A minibinder for a BadM/Rrf2 family transcriptional regulator

The target was a transcriptional regulator of the BadM/Rrf2 family from Spirochaetales, possibly a single domain of the full protein.

Target sequence: MKVSSRTQFGFQILCYLALRYGGAPVQGSELATVTGTTEKYIGQIMLTLRASPLVLSSRGAQGGYYLARHPASISLYETLLALEGELPQFEPLSGFASQEFLNNSLKVMQSLLTASLANPLKAHTLEDLVRQGQQASGFGDWVI

Starting binder, 94 residues: SQRELKRRADEIFRKLQKGHKQMKEVLRERREEYKKKGETEKYKRKMREVDEILEKGREIYERYKKIPLSEEKLEEFEEMLWRAKNRFFVVLLQ

The predicted pose of the binder on its target:
Amino acid sequence: MKVSSRTQFGFQILCYLALRYGGAPVQGSELATVTGTTEKYIGQIMLTLRASPLVLSSRGAQGGYYLARHPASISLYETLLALEGELPQFEPLSGFASQEFLNNSLKVMQSLLTASLANPLKAHTLEDLVRQGQQASGFGDWVI
Amino acid sequence: SQRELKRRADEIFRKLQKGHKQMKEVLRERREEYKKKGETEKYKRKMREVDEILEKGREIYERYKKIPLSEEKLEEFEEMLWRAKNRFFVVLLQ
Repeated sequence: MKVSSRTQFGFQILCYLALRYGGAPVQGSELATVTGTTEKYIGQIMLTLRASPLVLSSRGAQGGYYLARHPASISLYETLLALEGELPQFEPLSGFASQEFLNNSLKVMQSLLTASLANPLKAHTLEDLVRQGQQASGFGDWVI
Repeated sequence: SQRELKRRADEIFRKLQKGHKQMKEVLRERREEYKKKGETEKYKRKMREVDEILEKGREIYERYKKIPLSEEKLEEFEEMLWRAKNRFFVVLLQ
């Protein structure tokens, strides 16, 4: 299974906005710089993130993007759905449409796949992702 | 008890001090890379920003030493620590 490059940049953007949560809104130019892409591409991803909404924006000289909710209230499940639209699905097989038992067996497999992805993602938040990334970066353990 | 609440506030501030020290060490290890790229002023700015994060937390901590504490005030101080940790990482990423 592969996650699209757009989705990968979307997660990086959300992590950076989580790091900035509670401060000034973040400009698209700053997001482009820290993620290594263009402002145009940031803008395209932001259309998706604002539609959910996971991200809000404000206008003006002090404007920019910010998270709609606290990172601890944003599940990784909803971030993935916002960016991908749906969890990975099996493509329908045209040659097997008449075999009810075999098609039902594929539906069972799809249900197991969906639950296996969804449950851990619902149990973790954007804040958890940021904290784990900080720990993995070797900056020491600041937790009690 | 006030004694326990103050001890927890001390622990929160000690964590901020530890993070500050670690972040300064990371930046110092990257000093030569900044110099090779002609970015000495960027390095100096990042060092100042890291120091400012600590000093803002110190101001809050010093106020907390002078007042009766509550669970709500400690939660606010924990949030400050979390934001400071995040701000340190923002400094590295910029």

The site on the target combined helical residues, including Tyr16, Leu19, Arg20, Glu30, Val34, Glu127 and Gln134, with loop residues such as His70 and a C-terminal tail bearing Phe139, Trp142, Val143 and Ile144. The binder faced it with its first and third helices. All structures and outcomes described here were computed, and none was measured. Each mutant was made from the best binder so far, called the template, and compared with it.

The first mutant combined Ser1→Gly and Trp82→Arg, and was predicted to hold the target more tightly. Position 1, at the binder's N-terminus, made no lasting contact in either form. Trp82, on the third helix, had rested against the target's Tyr21, His70, Pro71 and Glu127, whereas the arginine found no regular partner. Losing contacts does not explain a gain, and neither mutation was tested alone. This mutant became the template.

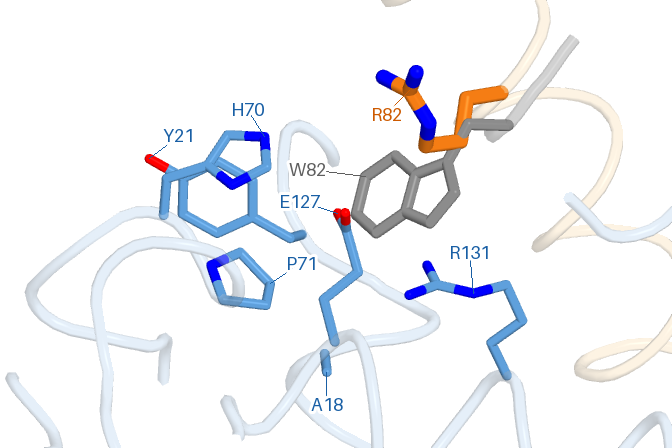
Trp82→Arg near the target's Tyr21, His70, Pro71 and Glu127, with the old side chain gray, the new one orange and target residues blue. Dashes in these pictures mark polar contacts in a single prediction; the text goes by what most predictions agree on, which may be fewer bonds.

Computationally, the binder carrying Gln94→Leu bound less favorably than the template. This last residue of the binder had no persistent contact as glutamine, while leucine lay against the target's Glu30 and Val34. A nonpolar group beside a carboxylate may have been a poor match, despite the added packing. The template was kept.

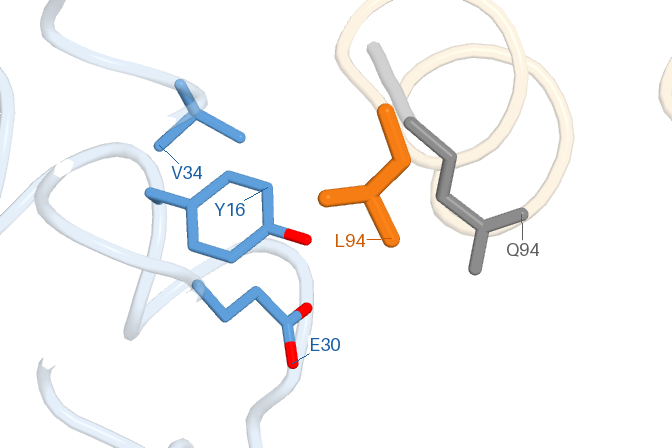
Gln94→Leu with the target's Tyr16, Glu30 and Val34.

Given Gly19→Asp and Lys85→Leu, the model expected greatly diminished binding. Gly19, on the first helix, had just grazed the target's Trp142. Lys85, on the third, had leaned on that tryptophan and hydrogen-bonded to the backbone of Trp142 and Ile144. The mutant could not be placed reliably on the target. Aspartate may have put bulk and charge where the tail needed room, or leucine may have failed to replace the lysine's bonds. The pair was discarded.

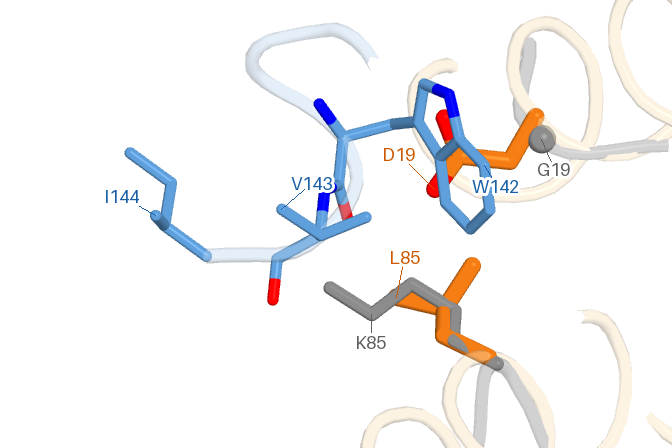
Gly19→Asp and Lys85→Leu, laid onto the template's pose, with the target's Trp142, Val143 and Ile144.

Once Arg58→Lys and Glu78→Arg were made, the predicted interaction was greatly strengthened. Position 58, on the second helix, stayed clear of the target. Position 78, on the third, went from no regular contact to brushing the target's Ile144, and the binder's Ile12 and Lys15 now packed against that residue too. Replacing a negative charge with a positive one near the target's C-terminal carboxylate may have helped settle the tail, though the two mutations were not separated. Both were carried into the new template.

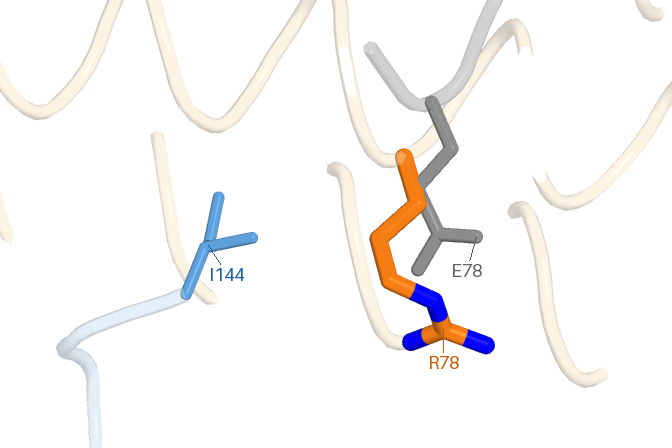
Glu78→Arg with the target's Ile144.

Lys18→Val with Gln22→Asn likely made a much looser binder. On the first helix, Lys18 had lain against the target's Trp142, a contact that valine lost. Gln22 had touched Phe139 and Trp142 and hydrogen-bonded to both Trp142 and the Gly138 backbone. The shorter asparagine reached only Phe139, packing against it and bonding to its backbone. Both positions thus let go of the tryptophan, a plausible cause of the drop. The template stood.

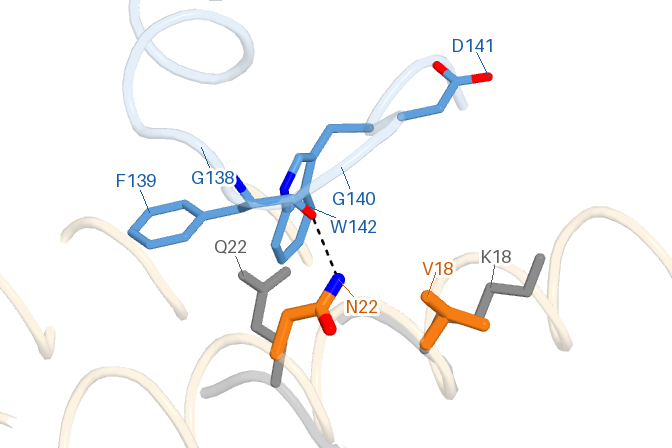
Lys18→Val and Gln22→Asn with the target's tail from Gly138 to Trp142.

Had Gln22→Val and Met23→Tyr been adopted, the target would have been held far more weakly, by prediction. Valine still touched the target's Phe139 and Trp142 but could not form glutamine's hydrogen bonds. Methionine had contacted both rings, and tyrosine kept only Phe139. The binder's Lys85 also lost its hold on Val143 and Ile144, suggesting a wider disturbance of the tail. Neither mutation was retained.

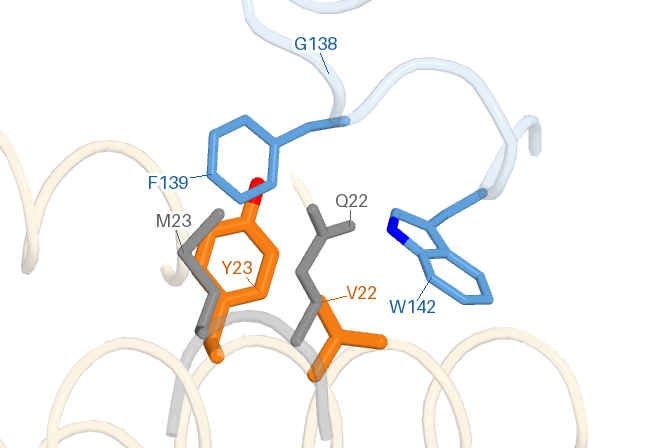
Gln22→Val and Met23→Tyr with the target's Gly138, Phe139 and Trp142.

Computationally, the binder carrying Ile12→Tyr and Arg82→Ala bound comparably to the template. On the first helix, tyrosine met the target's Ile144 just as isoleucine had. Arg82 had by now acquired a salt bridge to the target's Glu127 and a contact with Ile144, and alanine kept only the latter. The salt bridge seemed dispensable, although its loss may have been offset, since the binder's Glu79 no longer sat close to the like-charged Glu127. The template was unchanged.

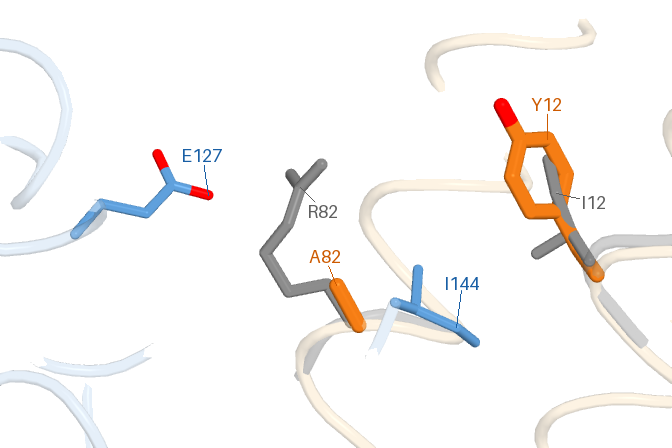
Ile12→Tyr and Arg82→Ala with the target's Glu127 and Ile144.

Given Glu79→Asn and Arg82→Ile, the model expected essentially unaltered binding. Glu79, on the third helix, had hydrogen-bonded to the target's His70 while lying near Glu127, and asparagine gave up both the bond and the repulsion. Isoleucine at 82 touched Ile144 but could form no salt bridge. These polar contacts appeared to contribute little on balance, and the template remained.

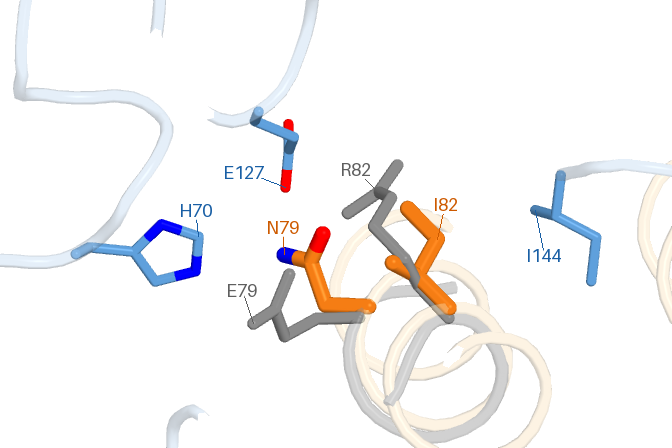
Glu79→Asn and Arg82→Ile with the target's His70, Glu127 and Ile144.

Once Leu16→Phe and Phe89→Tyr were made, the modelled interaction was severely undermined. Position 16, on the first helix, touched the target's Ile144 either way, but the binder's Ile12 and Lys15 lost contact with it. Phe89, on the third helix, had nestled among the target's Leu19, Gln134, Phe139 and Trp142, and tyrosine no longer met Trp142. A hydroxyl in this largely nonpolar pocket, or extra bulk at 16, may have shifted the tail. The pair was set aside.

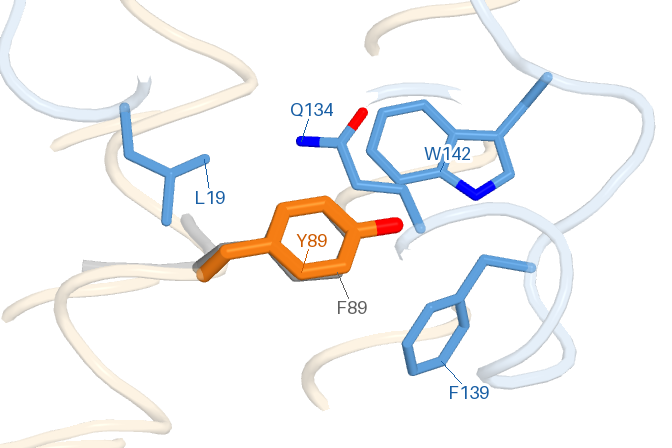
Phe89→Tyr with the target's Leu19, Gln134, Phe139 and Trp142.

Met23→Ile with Gln94→Lys likely made the binder neither tighter nor looser. Isoleucine stayed on the target's Trp142 but left Phe139. Gln94 had only skimmed the target's Tyr16 and Glu30, whereas lysine formed a salt bridge with Glu30 and also approached the positively charged Arg20. Attraction and repulsion may have cancelled, and the template was kept.

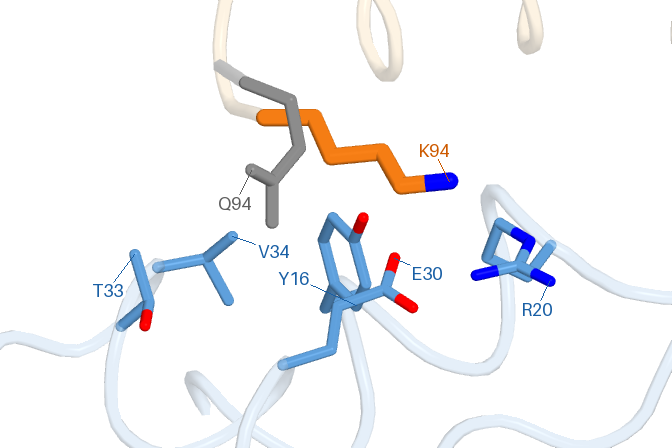
Gln94→Lys with the target's Tyr16, Arg20, Glu30 and Val34.

With Val26→Ile, the target was predicted to be held about equally tightly. The extra carbon turned a glancing contact between this first-helix position and the target's Phe139 into fuller packing, while the binder's Gln22 lost its bond to the Gly138 backbone. Valine was apparently large enough, and it stayed.

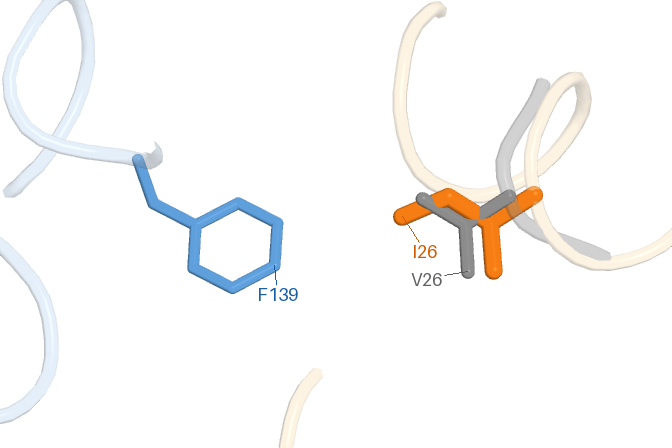
Val26→Ile with the target's Phe139.

Computationally, the binder carrying Leu16→Glu and Phe89→Leu bound far less favorably than the template. No trustworthy arrangement of the complex emerged, so the new contacts were unknown. Glutamate brought charge to a position that had packed against the target's Ile144, and leucine offered less surface than phenylalanine to Leu19, Gln134, Phe139 and Trp142. Either could have been responsible, and both were dropped.

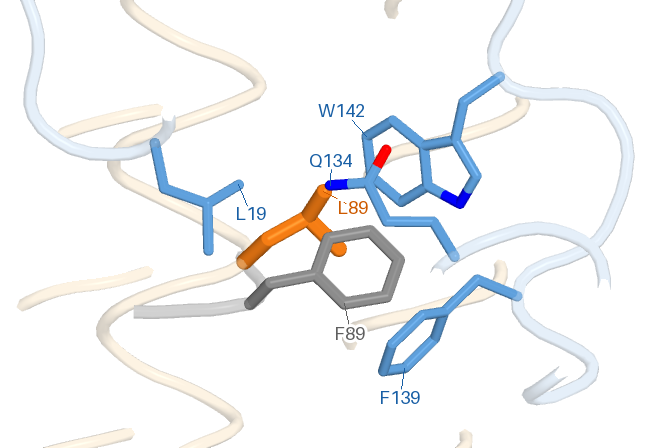
Phe89→Leu with the target's Leu19, Gln134, Phe139 and Trp142.

Given Leu93→Phe, the model expected diminished binding. Near the end of the third helix, leucine had rested on the target's Tyr16, and phenylalanine reached Leu19 as well. The added contact does not account for the loss, though the rigid ring may have fitted awkwardly. Leucine was retained.

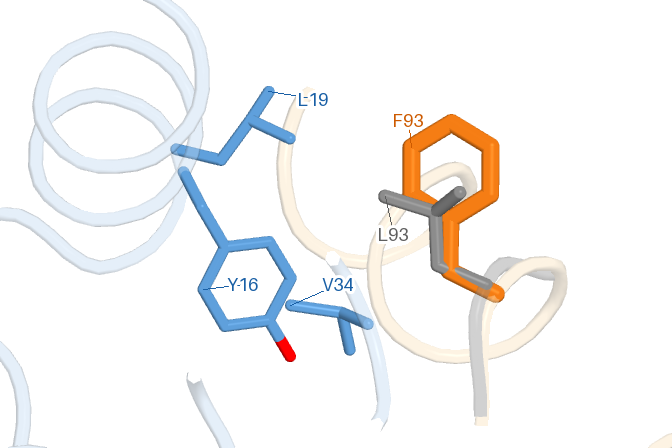
Leu93→Phe with the target's Tyr16, Leu19 and Val34.

Once Gln94→Leu was made again, now on the later template, the predicted interaction was preserved. Leucine again met the target's Glu30 and Val34, replacing glutamine's faint contacts with Tyr16 and Glu30. Any mismatch with the carboxylate therefore seemed to depend on the rest of the binder. Having helped in neither setting, the mutation was left out.

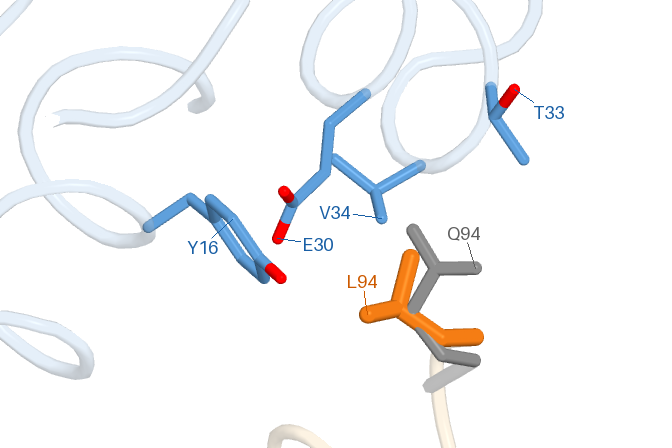
Gln94→Leu with the target's Tyr16, Glu30, Thr33 and Val34.

Val26→Ala likely made a looser binder. Alanine fell short of the target's Phe139, and the binder's Gln22 also lost its contacts with Phe139 and Gly138. Together with the isoleucine result, this suggested that position 26 needed at least valine's bulk to support the ring. The template stood.

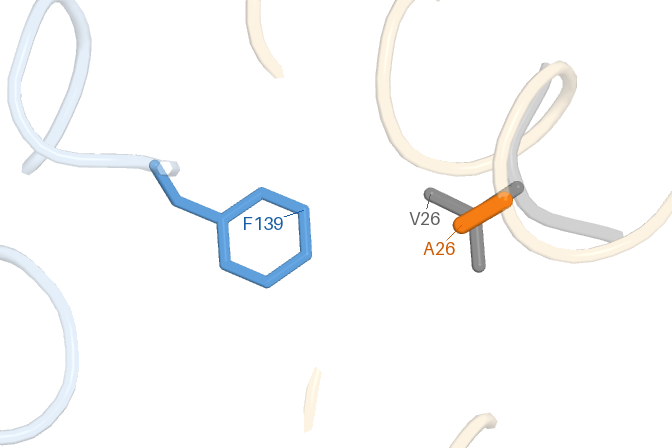
Val26→Ala with the target's Phe139.

With Lys85→Phe, the target was predicted to be held more tightly. Lysine had hydrogen-bonded to the target's Gln134 and the Ile144 backbone while touching Trp142, Val143 and Ile144. Phenylalanine gave up the bonds but packed against all of these residues and Phe139 too. The binder's Arg82 gained a bond to Gln134, while Gln22 lost its bonds to Gly138 and Trp142. A broad aromatic face seemed to suit the hydrophobic tail better than those polar links did. Leucine here had fared badly, but only alongside Gly19→Asp, so nonpolar character itself was probably not the problem. This mutant became the template.

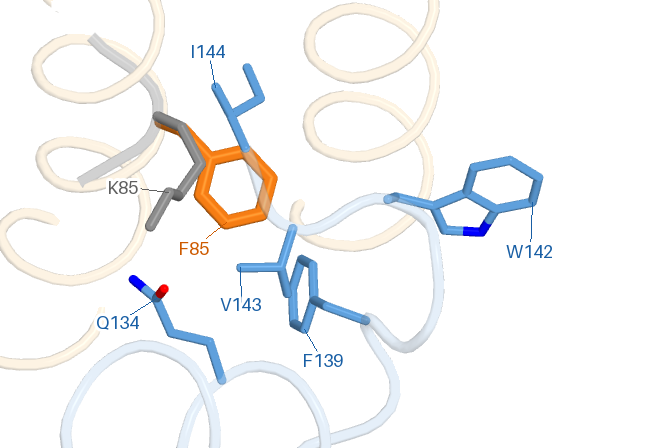
Lys85→Phe with the target's Gln134, Phe139, Trp142, Val143 and Ile144.

That template was the best design overall, carrying Ser1→Gly, Arg58→Lys, Glu78→Arg, Trp82→Arg and Lys85→Phe. Its interface was modelled with confidence, and its predicted binding was far better than that of the starting binder.

Final binder: GQRELKRRADEIFRKLQKGHKQMKEVLRERREEYKKKGETEKYKRKMREVDEILEKGKEIYERYKKIPLSEEKLEEFREMLRRAFNRFFVVLLQ

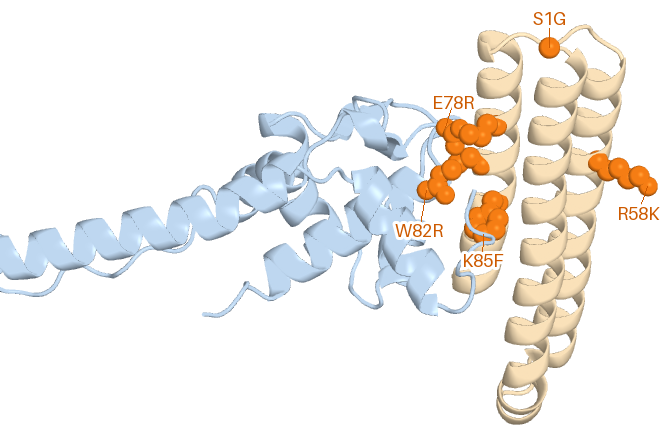
The final complex, with the target pale blue, the binder pale orange and side chains that differ from the start as orange spheres.

Above all, the predictions favored a binder that enclosed the target's tail, especially Phe139, Trp142 and Ile144. On the binder's third helix, this meant phenylalanine at 85 and 89, with leucine preferred to phenylalanine at 93, against the target's Tyr16. On the first helix, they favored Leu16 beside the target's Ile144, Gly19, long side chains at 18 and 22, and valine or isoleucine at 26. Arginine at 78 belonged to a strongly favored pair. Binder positions 12, 79 and 82 tolerated substitution, and neither leucine nor lysine at 94 brought a gain. The predictions argued against alanine at 26 and, on evidence from paired mutations only, against acidic residues at 16 or 19, shorter side chains at 18 or 22, and tyrosine or leucine at 89.